Designing a minibinder against AbiGI

The target is abortive infection protein AbiGI, from Bacillota.

Target sequence: MNQNYKILEKMIESGDGSLSKKDAIANGVPPASFARYVSSNRLVRIRRGVYAKDGAVDDLFQLQRRYQRIVYSGITALYLLRLTDRIPDSIEFTIPKECRVRKESIGCNAICHIENNEELFHLGNVSTGTMFGNNVTCYSKEKMVVEMIRKRDDYDSELFLKAVKTFLNGKDKDMDFLFQYARMRKVEEKVYRILEAMDYED

Starting binder: GRLKLYKRMLRLSKRDEKAHEKDLPEIKQEVEDARRNGSSELPLDQQDYANEYSNYQKNLSWIAFAKEEIKKLQ

Every structure and binding outcome here is a computational prediction, and none comes from an experiment.

Step 1. With phenylalanine in place of the binder's Leu12 and asparagine in place of Asp16, the target is predicted to be engaged far worse than by the starting design. Leu12 rests against the target's Tyr200, and Asp16 against its Lys171. The variant has no reliable pose, so a bulkier side chain and a lost charge are both only suspects. The starting design stays.

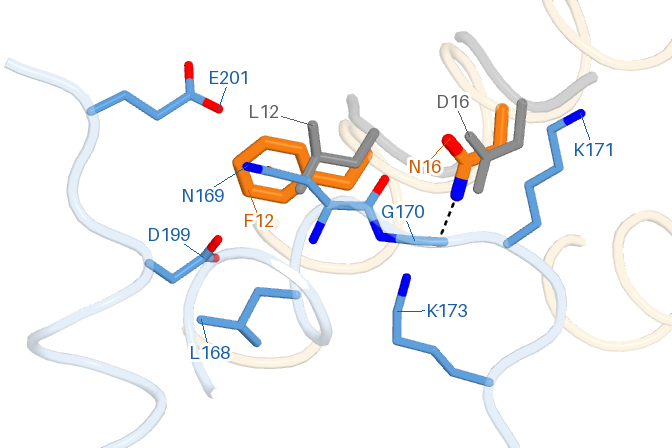
Phenylalanine in place of Leu12 and asparagine in place of Asp16 near target residues Leu168 to Lys171, with old side chains gray, new ones orange and the target's residues blue. The close-ups each come from a single predicted structure, whose polar contacts are dashed; some don't hold up in repeat predictions, and the text doesn't count them.

Step 2. Predicted binding after putting asparagine in place of Asp23 and alanine in place of Leu44: sharply reduced. Asp23, on the binder's first helix, forms a salt bridge with the target's Lys171, while Leu44, on the second, lies against its Arg45. The mutations remove a charge and a greasy surface together. No convincing complex emerges to tell them apart, and both are dropped.

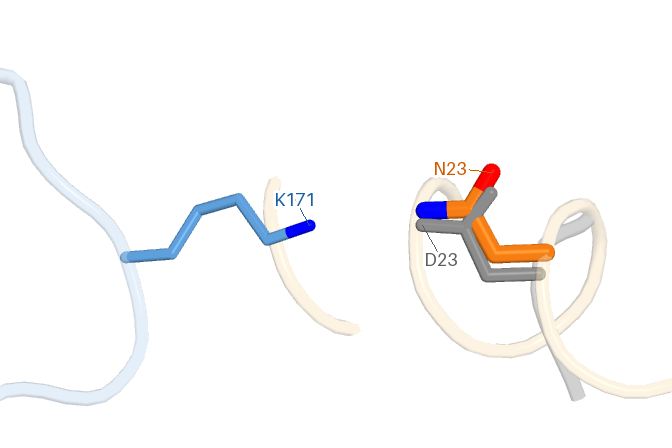
Asparagine in place of Asp23, beside the target's Lys171.

Step 3. Here aspartate in place of Arg8, leucine in place of Ala19 and alanine in place of Glu41 greatly lower predicted binding. Arg8 donates hydrogen bonds to the target's backbone at Glu196 and Met198, which aspartate cannot do, and an acid probably suits this acidic stretch poorly. Glu41 holds the target's Arg45 and Tyr51, while Ala19 only grazes its Lys171. With no dependable pose to assign blame, all three are discarded.

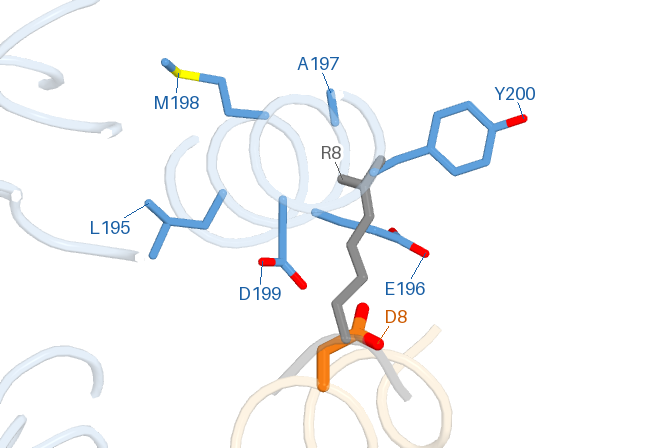
Aspartate in place of Arg8, with target residues Leu195 to Tyr200.

Step 4. The way I see it, glutamine in place of Asp45 with alanine in place of Ser54 is a predicted gain for binding. The contacts don't explain it. Gln45 gives up the aspartate's salt bridge to the target's Arg45, the binder's Glu41 loses its own, and position 54 makes no lasting contact either way. Both new residues favor helices more than the old ones, so a steadier second helix is one possibility. This becomes the best design so far.

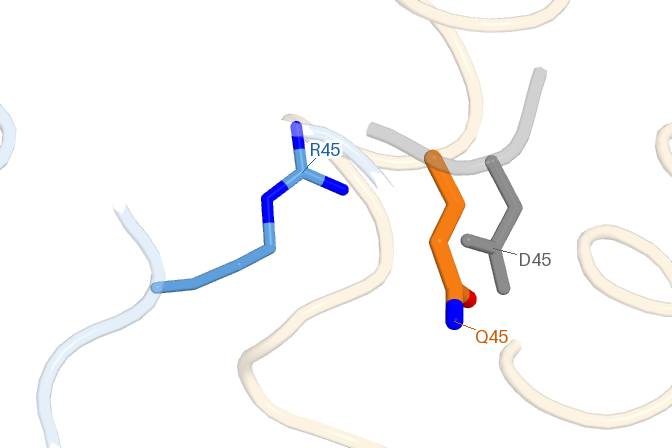
Glutamine in place of the binder's Asp45, near the target's Arg45.

Step 5. Phenylalanine in place of Glu41, serine in place of Asp48 and tyrosine in place of Glu52 greatly weaken modelled binding to the target. Glu41 now only brushes the target's Tyr51, but Asp48 pairs with its Arg45 and Glu52 with its Lys171. Stripping three acids from a helix that faces positive side chains is a plausible cause, though the variant cannot be placed with confidence. None is kept.

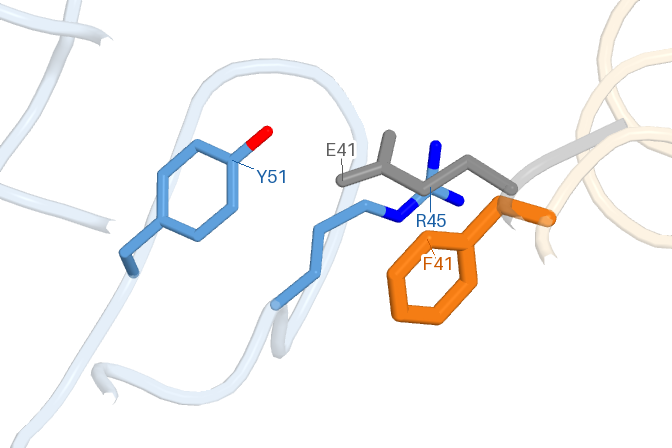
Phenylalanine in place of Glu41, laid onto the earlier design's pose, with the target's Arg45 and Tyr51.

Step 6. Relative to the best design so far, leucine in place of both Met9 and Trp62 makes a poorer predicted binder. Met9 reaches the target's Leu168, Lys173, Met175 and Tyr200, whereas the shorter leucine keeps only Met175. Leu62 still meets Met175, but with less surface to offer than tryptophan. Thinner hydrophobic packing may be the cost, though neither mutation is tested alone. The step 4 design stays.

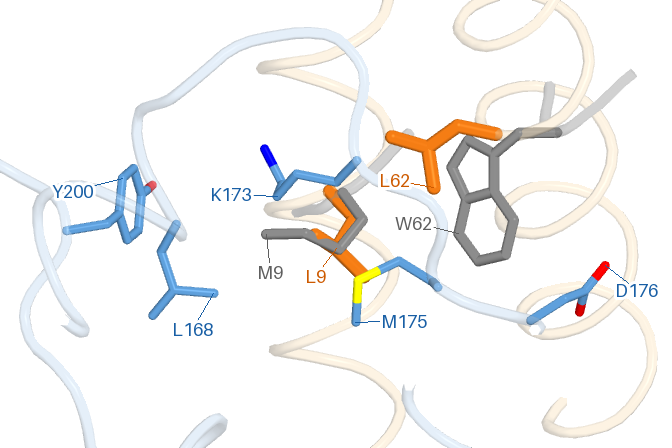
Leucine in place of Met9 and Trp62, around the target's Leu168, Met175 and Tyr200.

Step 7. With serine in place of Glu30, the target is expected to be engaged worse than by the best design so far. Glu30 forms a salt bridge with the target's Arg48, and serine is too short and uncharged to replace it. The binder's Ile27 also slips off Arg48, and its Leu44 off the target's Arg45. This lone mutation suggests that the glutamate helps pin down that part of the interface, and Glu30 stays.

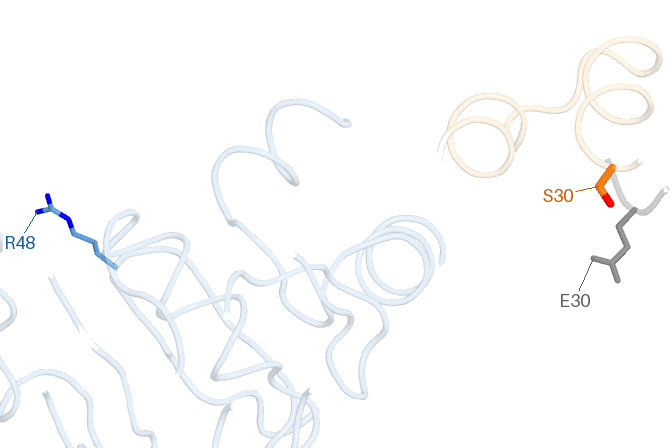
Serine in place of Glu30, with the target's Arg48.

Step 8. Computed binding after putting asparagine in place of Gly1 and tryptophan in place of Ile27: much reduced. Gly1, at the binder's tip, hydrogen-bonds to the target's Glu196 through its backbone, and Ile27 sits against the target's Arg48. A large ring may crowd that arginine, but there is no trustworthy pose in which to check. Neither mutation goes forward.

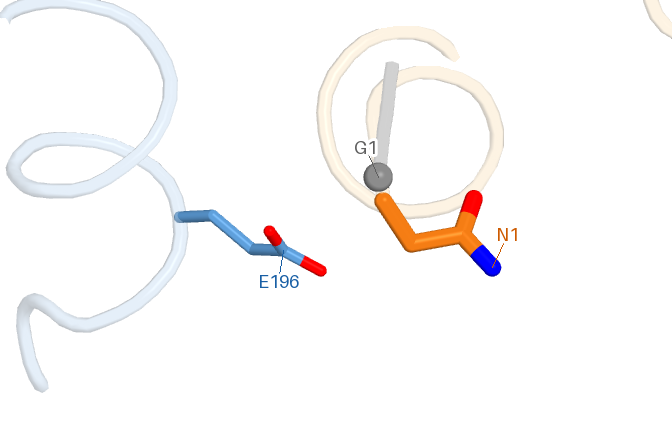
Asparagine in place of Gly1, near the target's Glu196.

Step 9. Here leucine in place of Met9 and tyrosine in place of Leu12 raise predicted binding. Leu9 again keeps only the target's Met175 among methionine's partners. Tyr12 preserves the packing on the target's Tyr200 and adds a hydrogen bond to its Asn169, which leucine cannot make. That bond may help, and Leu9 is evidently acceptable in this company, but the credit belongs to the pair. Both are carried forward.

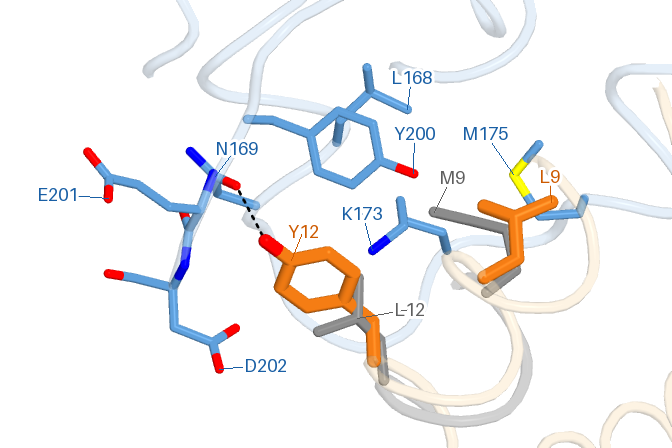
Tyrosine in place of Leu12 and leucine in place of Met9, with the target's Asn169, Met175 and Tyr200.

Step 10. To my eye, methionine in place of Tyr12 is a large predicted gain for binding. Position 12 leaves the target's Asn169 and Tyr200 and settles on its Leu168. The binder's Arg15 now bonds to the backbone of Leu168, while its Asp16 forms a salt bridge with the target's Lys173 and no longer sits close to the like-charged Asp172. A flexible, nonpolar side chain seems to let this part of the helix seat better against the target's loop, outweighing tyrosine's hydrogen bond. Met12 is kept.

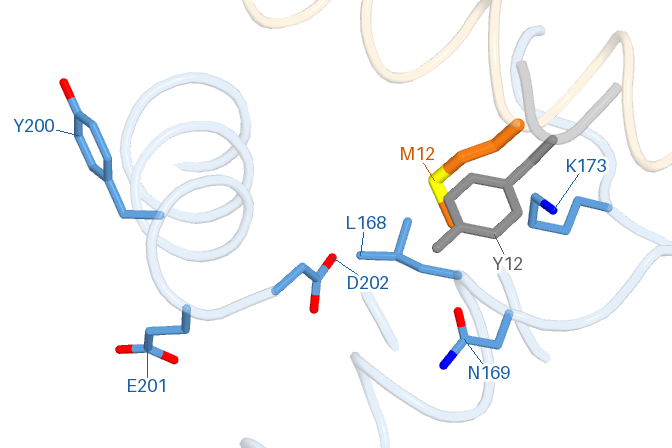
Methionine in place of Tyr12, with the target's Leu168, Asn169, Lys173 and Tyr200.

Step 11. Tyrosine in place of Arg8 and tryptophan in place of Leu9 sharply weaken predicted binding to the target. Arg8's salt bridge with the target's Asp199 gives way to broad tyrosine packing that includes Tyr192 and Leu195. Trp9 keeps leucine's partners, Met175 and Phe179, and adds Asp176. But the binder shifts, pulling its Arg2 off the target's Glu189 and its Leu5 off Leu195. The rings seem to gain contacts at the expense of the overall fit, and both are dropped.

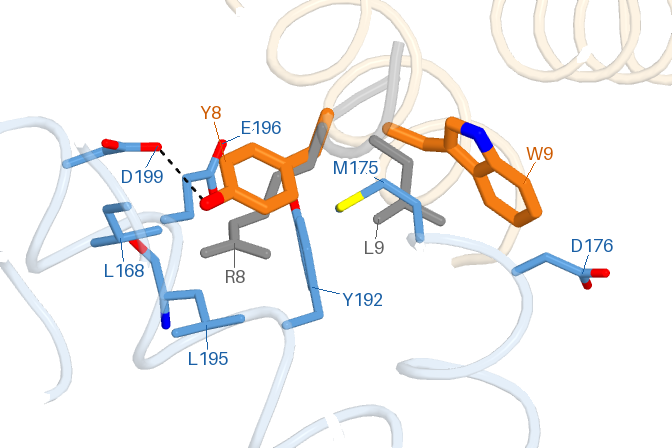
Tyrosine in place of Arg8 and tryptophan in place of Leu9, with the old binder laid onto the new pose near the target's Met175, Tyr192 and Asp199.

Step 12. Compared with the best design so far, alanine in place of both Met12 and Arg15, with phenylalanine in place of Leu44, makes a far poorer predicted binder. Met12 packs on the target's Leu168, and Arg15 bonds to the backbone of Leu168 and Asn169. Alanines could do little of this, although the added bulk at Leu44, next to the target's Arg45, may also matter. No credible pose is found, and the step 10 design stands.

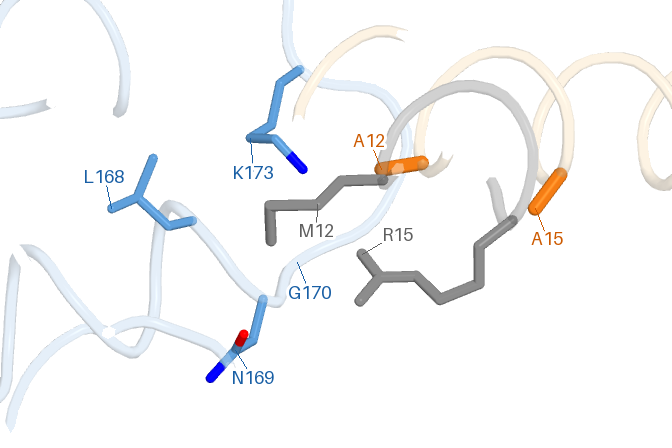
Alanine in place of Arg15 and Met12, beside target residues Leu168 to Gly170 and Lys173.

Step 13. With valine in place of Arg2 and asparagine in place of Arg8, the target is predicted to be engaged far worse. Arg2 pairs with the target's Glu189 and lies on its Tyr192, while Arg8 pairs with its Asp199. The variant's placement is uncertain, but losing two long, positive side chains opposite an acidic surface is a reasonable explanation. Both arginines stay.

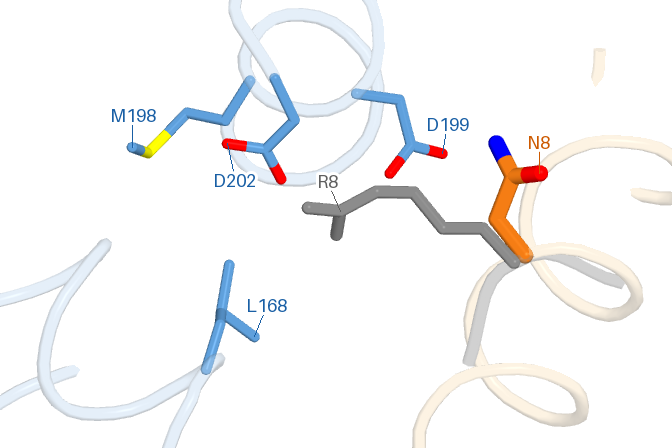
Asparagine in place of Arg8, laid onto the earlier design's pose, near the target's Met198 and Asp199.

Step 14. Modelled binding after putting tryptophan in place of Leu9, this time alone: greatly reduced. Leu9 nestles against the target's Met175 and Phe179. Tryptophan keeps Met175 but loses Phe179, reaching Asp176 and the backbone of Lys173 instead. Meanwhile the binder's Met12 and Arg15 let go of the target's Leu168. The ring appears too large to fit without disturbing its neighbors, so Leu9 remains.

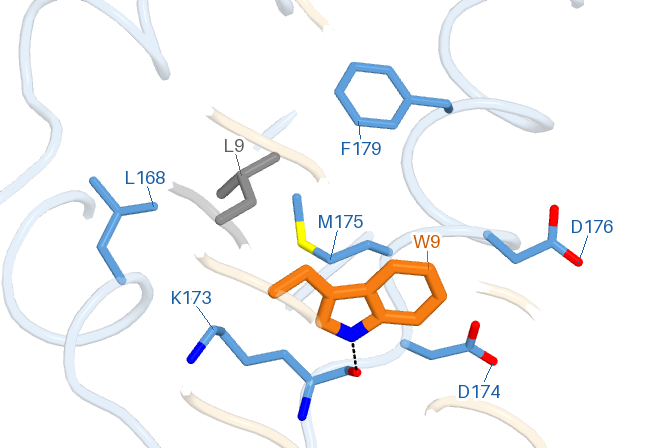
Tryptophan in place of Leu9, among the target's Lys173, Met175, Asp176 and Phe179.

Step 15. Here leucine in place of Met12, glutamine in place of Asp16 and leucine in place of Ala66 raise computed binding. Leu12 touches the target's Tyr200 as well as its Leu168. Gln16 trades aspartate's salt bridge with the target's Lys173 for a hydrogen bond, and also bonds to the backbone of Leu168, Asn169 and Gly170. Its longer amide can both donate and accept hydrogen bonds, which plausibly suits an exposed loop. Position 66 stays clear of the target. The three cannot be credited separately, and all are carried forward.

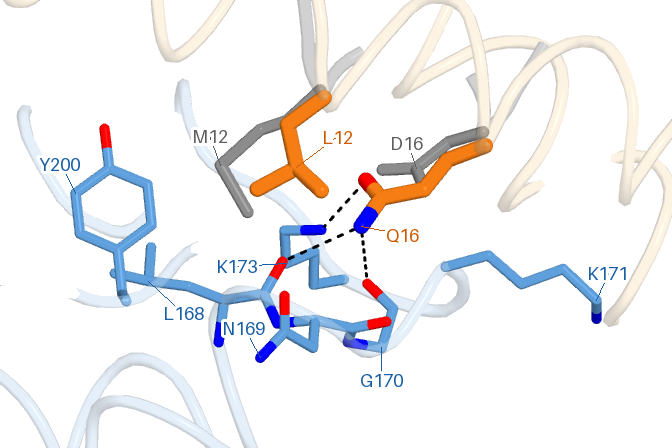
Glutamine in place of Asp16 and leucine in place of Met12, with target residues Leu168 to Lys171, Lys173 and Tyr200.

Step 16. As I read it, glycine in place of Leu5, glutamate in place of Asp23 and asparagine in place of Asp48 add up to a large predicted loss for binding. Leu5 packs against the target's Tyr192, Leu195 and Glu196, and glycine would leave a gap and loosen the helix. Asn48 lacks the charge that pairs with the target's Arg45, while Glu23 keeps the charge facing its Lys171 but lengthens the reach. No reliable pose separates these effects, and all three are dropped.

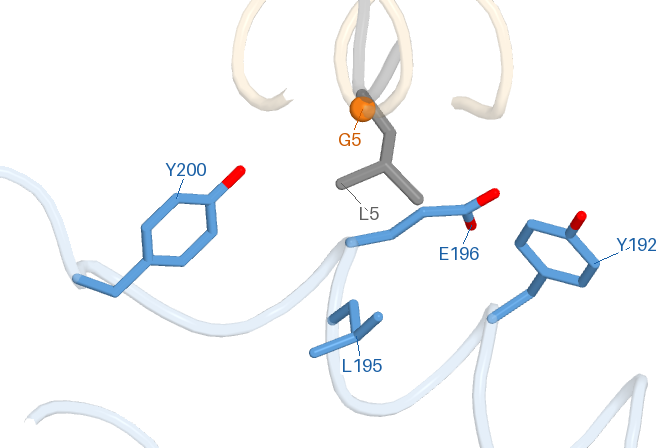
Glycine in place of Leu5, laid onto the earlier design's pose, with the target's Tyr192, Leu195 and Glu196.

Step 17. Glutamine in place of Asp23 leaves predicted binding to the target about unchanged. The salt bridge with the target's Lys171 goes, and the glutamine leans on its Arg48 instead. That bridge therefore seems dispensable here, perhaps because the binder's Glu52 also pairs with Lys171. With nothing gained, Asp23 stays.

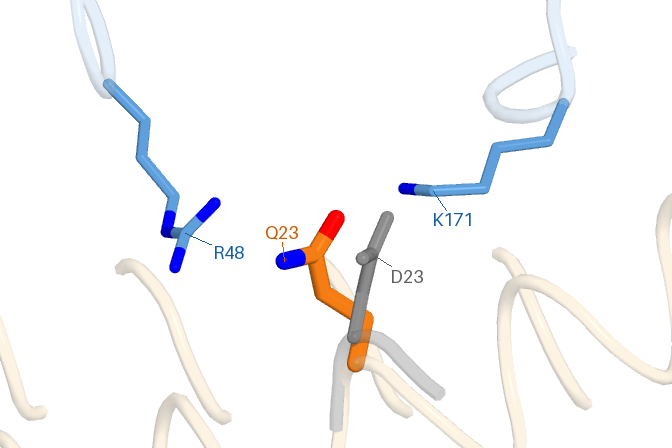
Glutamine in place of Asp23, with the target's Arg48 and Lys171.

Step 18. Relative to the best design so far, isoleucine in place of Leu9 makes a much poorer predicted binder. Leu9 now lies against the target's Tyr200, whereas isoleucine meets its Met175 and Phe179. The binder's Gln16 loses its bonds to the backbone of the target's Leu168 and Gly170, and its Arg2 loses Glu196. The two side chains are the same size, so isoleucine's branching close to the backbone may be what changes how the helix sits. Leu9 is retained.

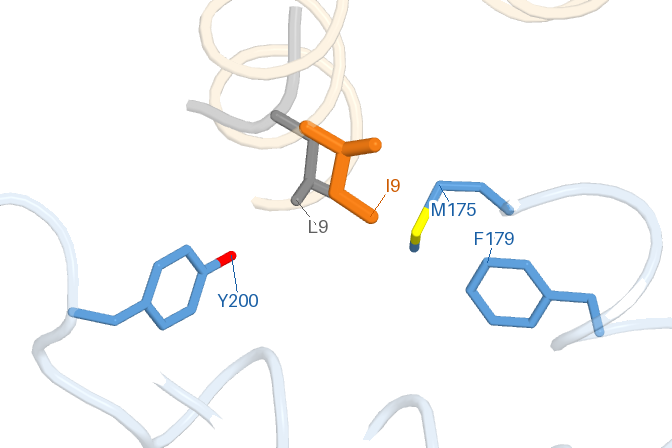
Isoleucine in place of Leu9, with the target's Met175, Phe179 and Tyr200.

The best design overall comes from step 15. It has a confidently modelled interface and is predicted to bind far better than the start, from which it differs by Leu9, Gln16, Gln45, Ala54 and Leu66.

Final binder: GRLKLYKRLLRLSKRQEKAHEKDLPEIKQEVEDARRNGSSELPLQQQDYANEYANYQKNLSWIAFLKEEIKKLQ

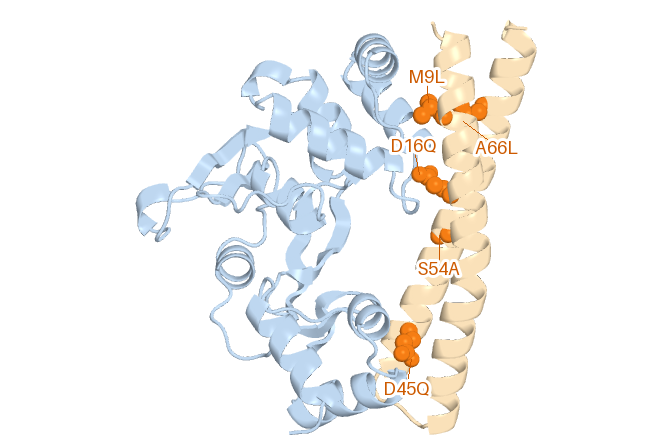
The whole final complex, with the target pale blue, the binder pale orange and the side chains that differ from the start as orange spheres.

So what does AbiGI want from a binder? The predictions favor moderately sized nonpolar side chains along the first helix: Leu5 against the target's Tyr192 and Leu195, Leu9 against its Tyr200, and leucine or methionine at position 12 against its Leu168. On the second helix, Trp62 covers the target's Met175 and Phe179. Tryptophan and isoleucine are best avoided at position 9, and tyrosine trails methionine at position 12.

Around that core, the predictions favor matched polar groups. The binder's Arg2 and Arg8 face the target's acidic end, and Gln16 bonds to the backbone of its Leu168 to Gly170. The binder's Glu30, Asp48 and Glu52 meet the target's Arg48, Arg45 and Lys171, respectively. Of these polar positions, only Glu30 is tested alone, so the others are less certain. Not every salt bridge is needed, since the binder's positions 23 and 45 both tolerate glutamine. What the predictions disfavor is stripping several matched charges at once, or adding bulk that wins local contacts while unseating the first helix.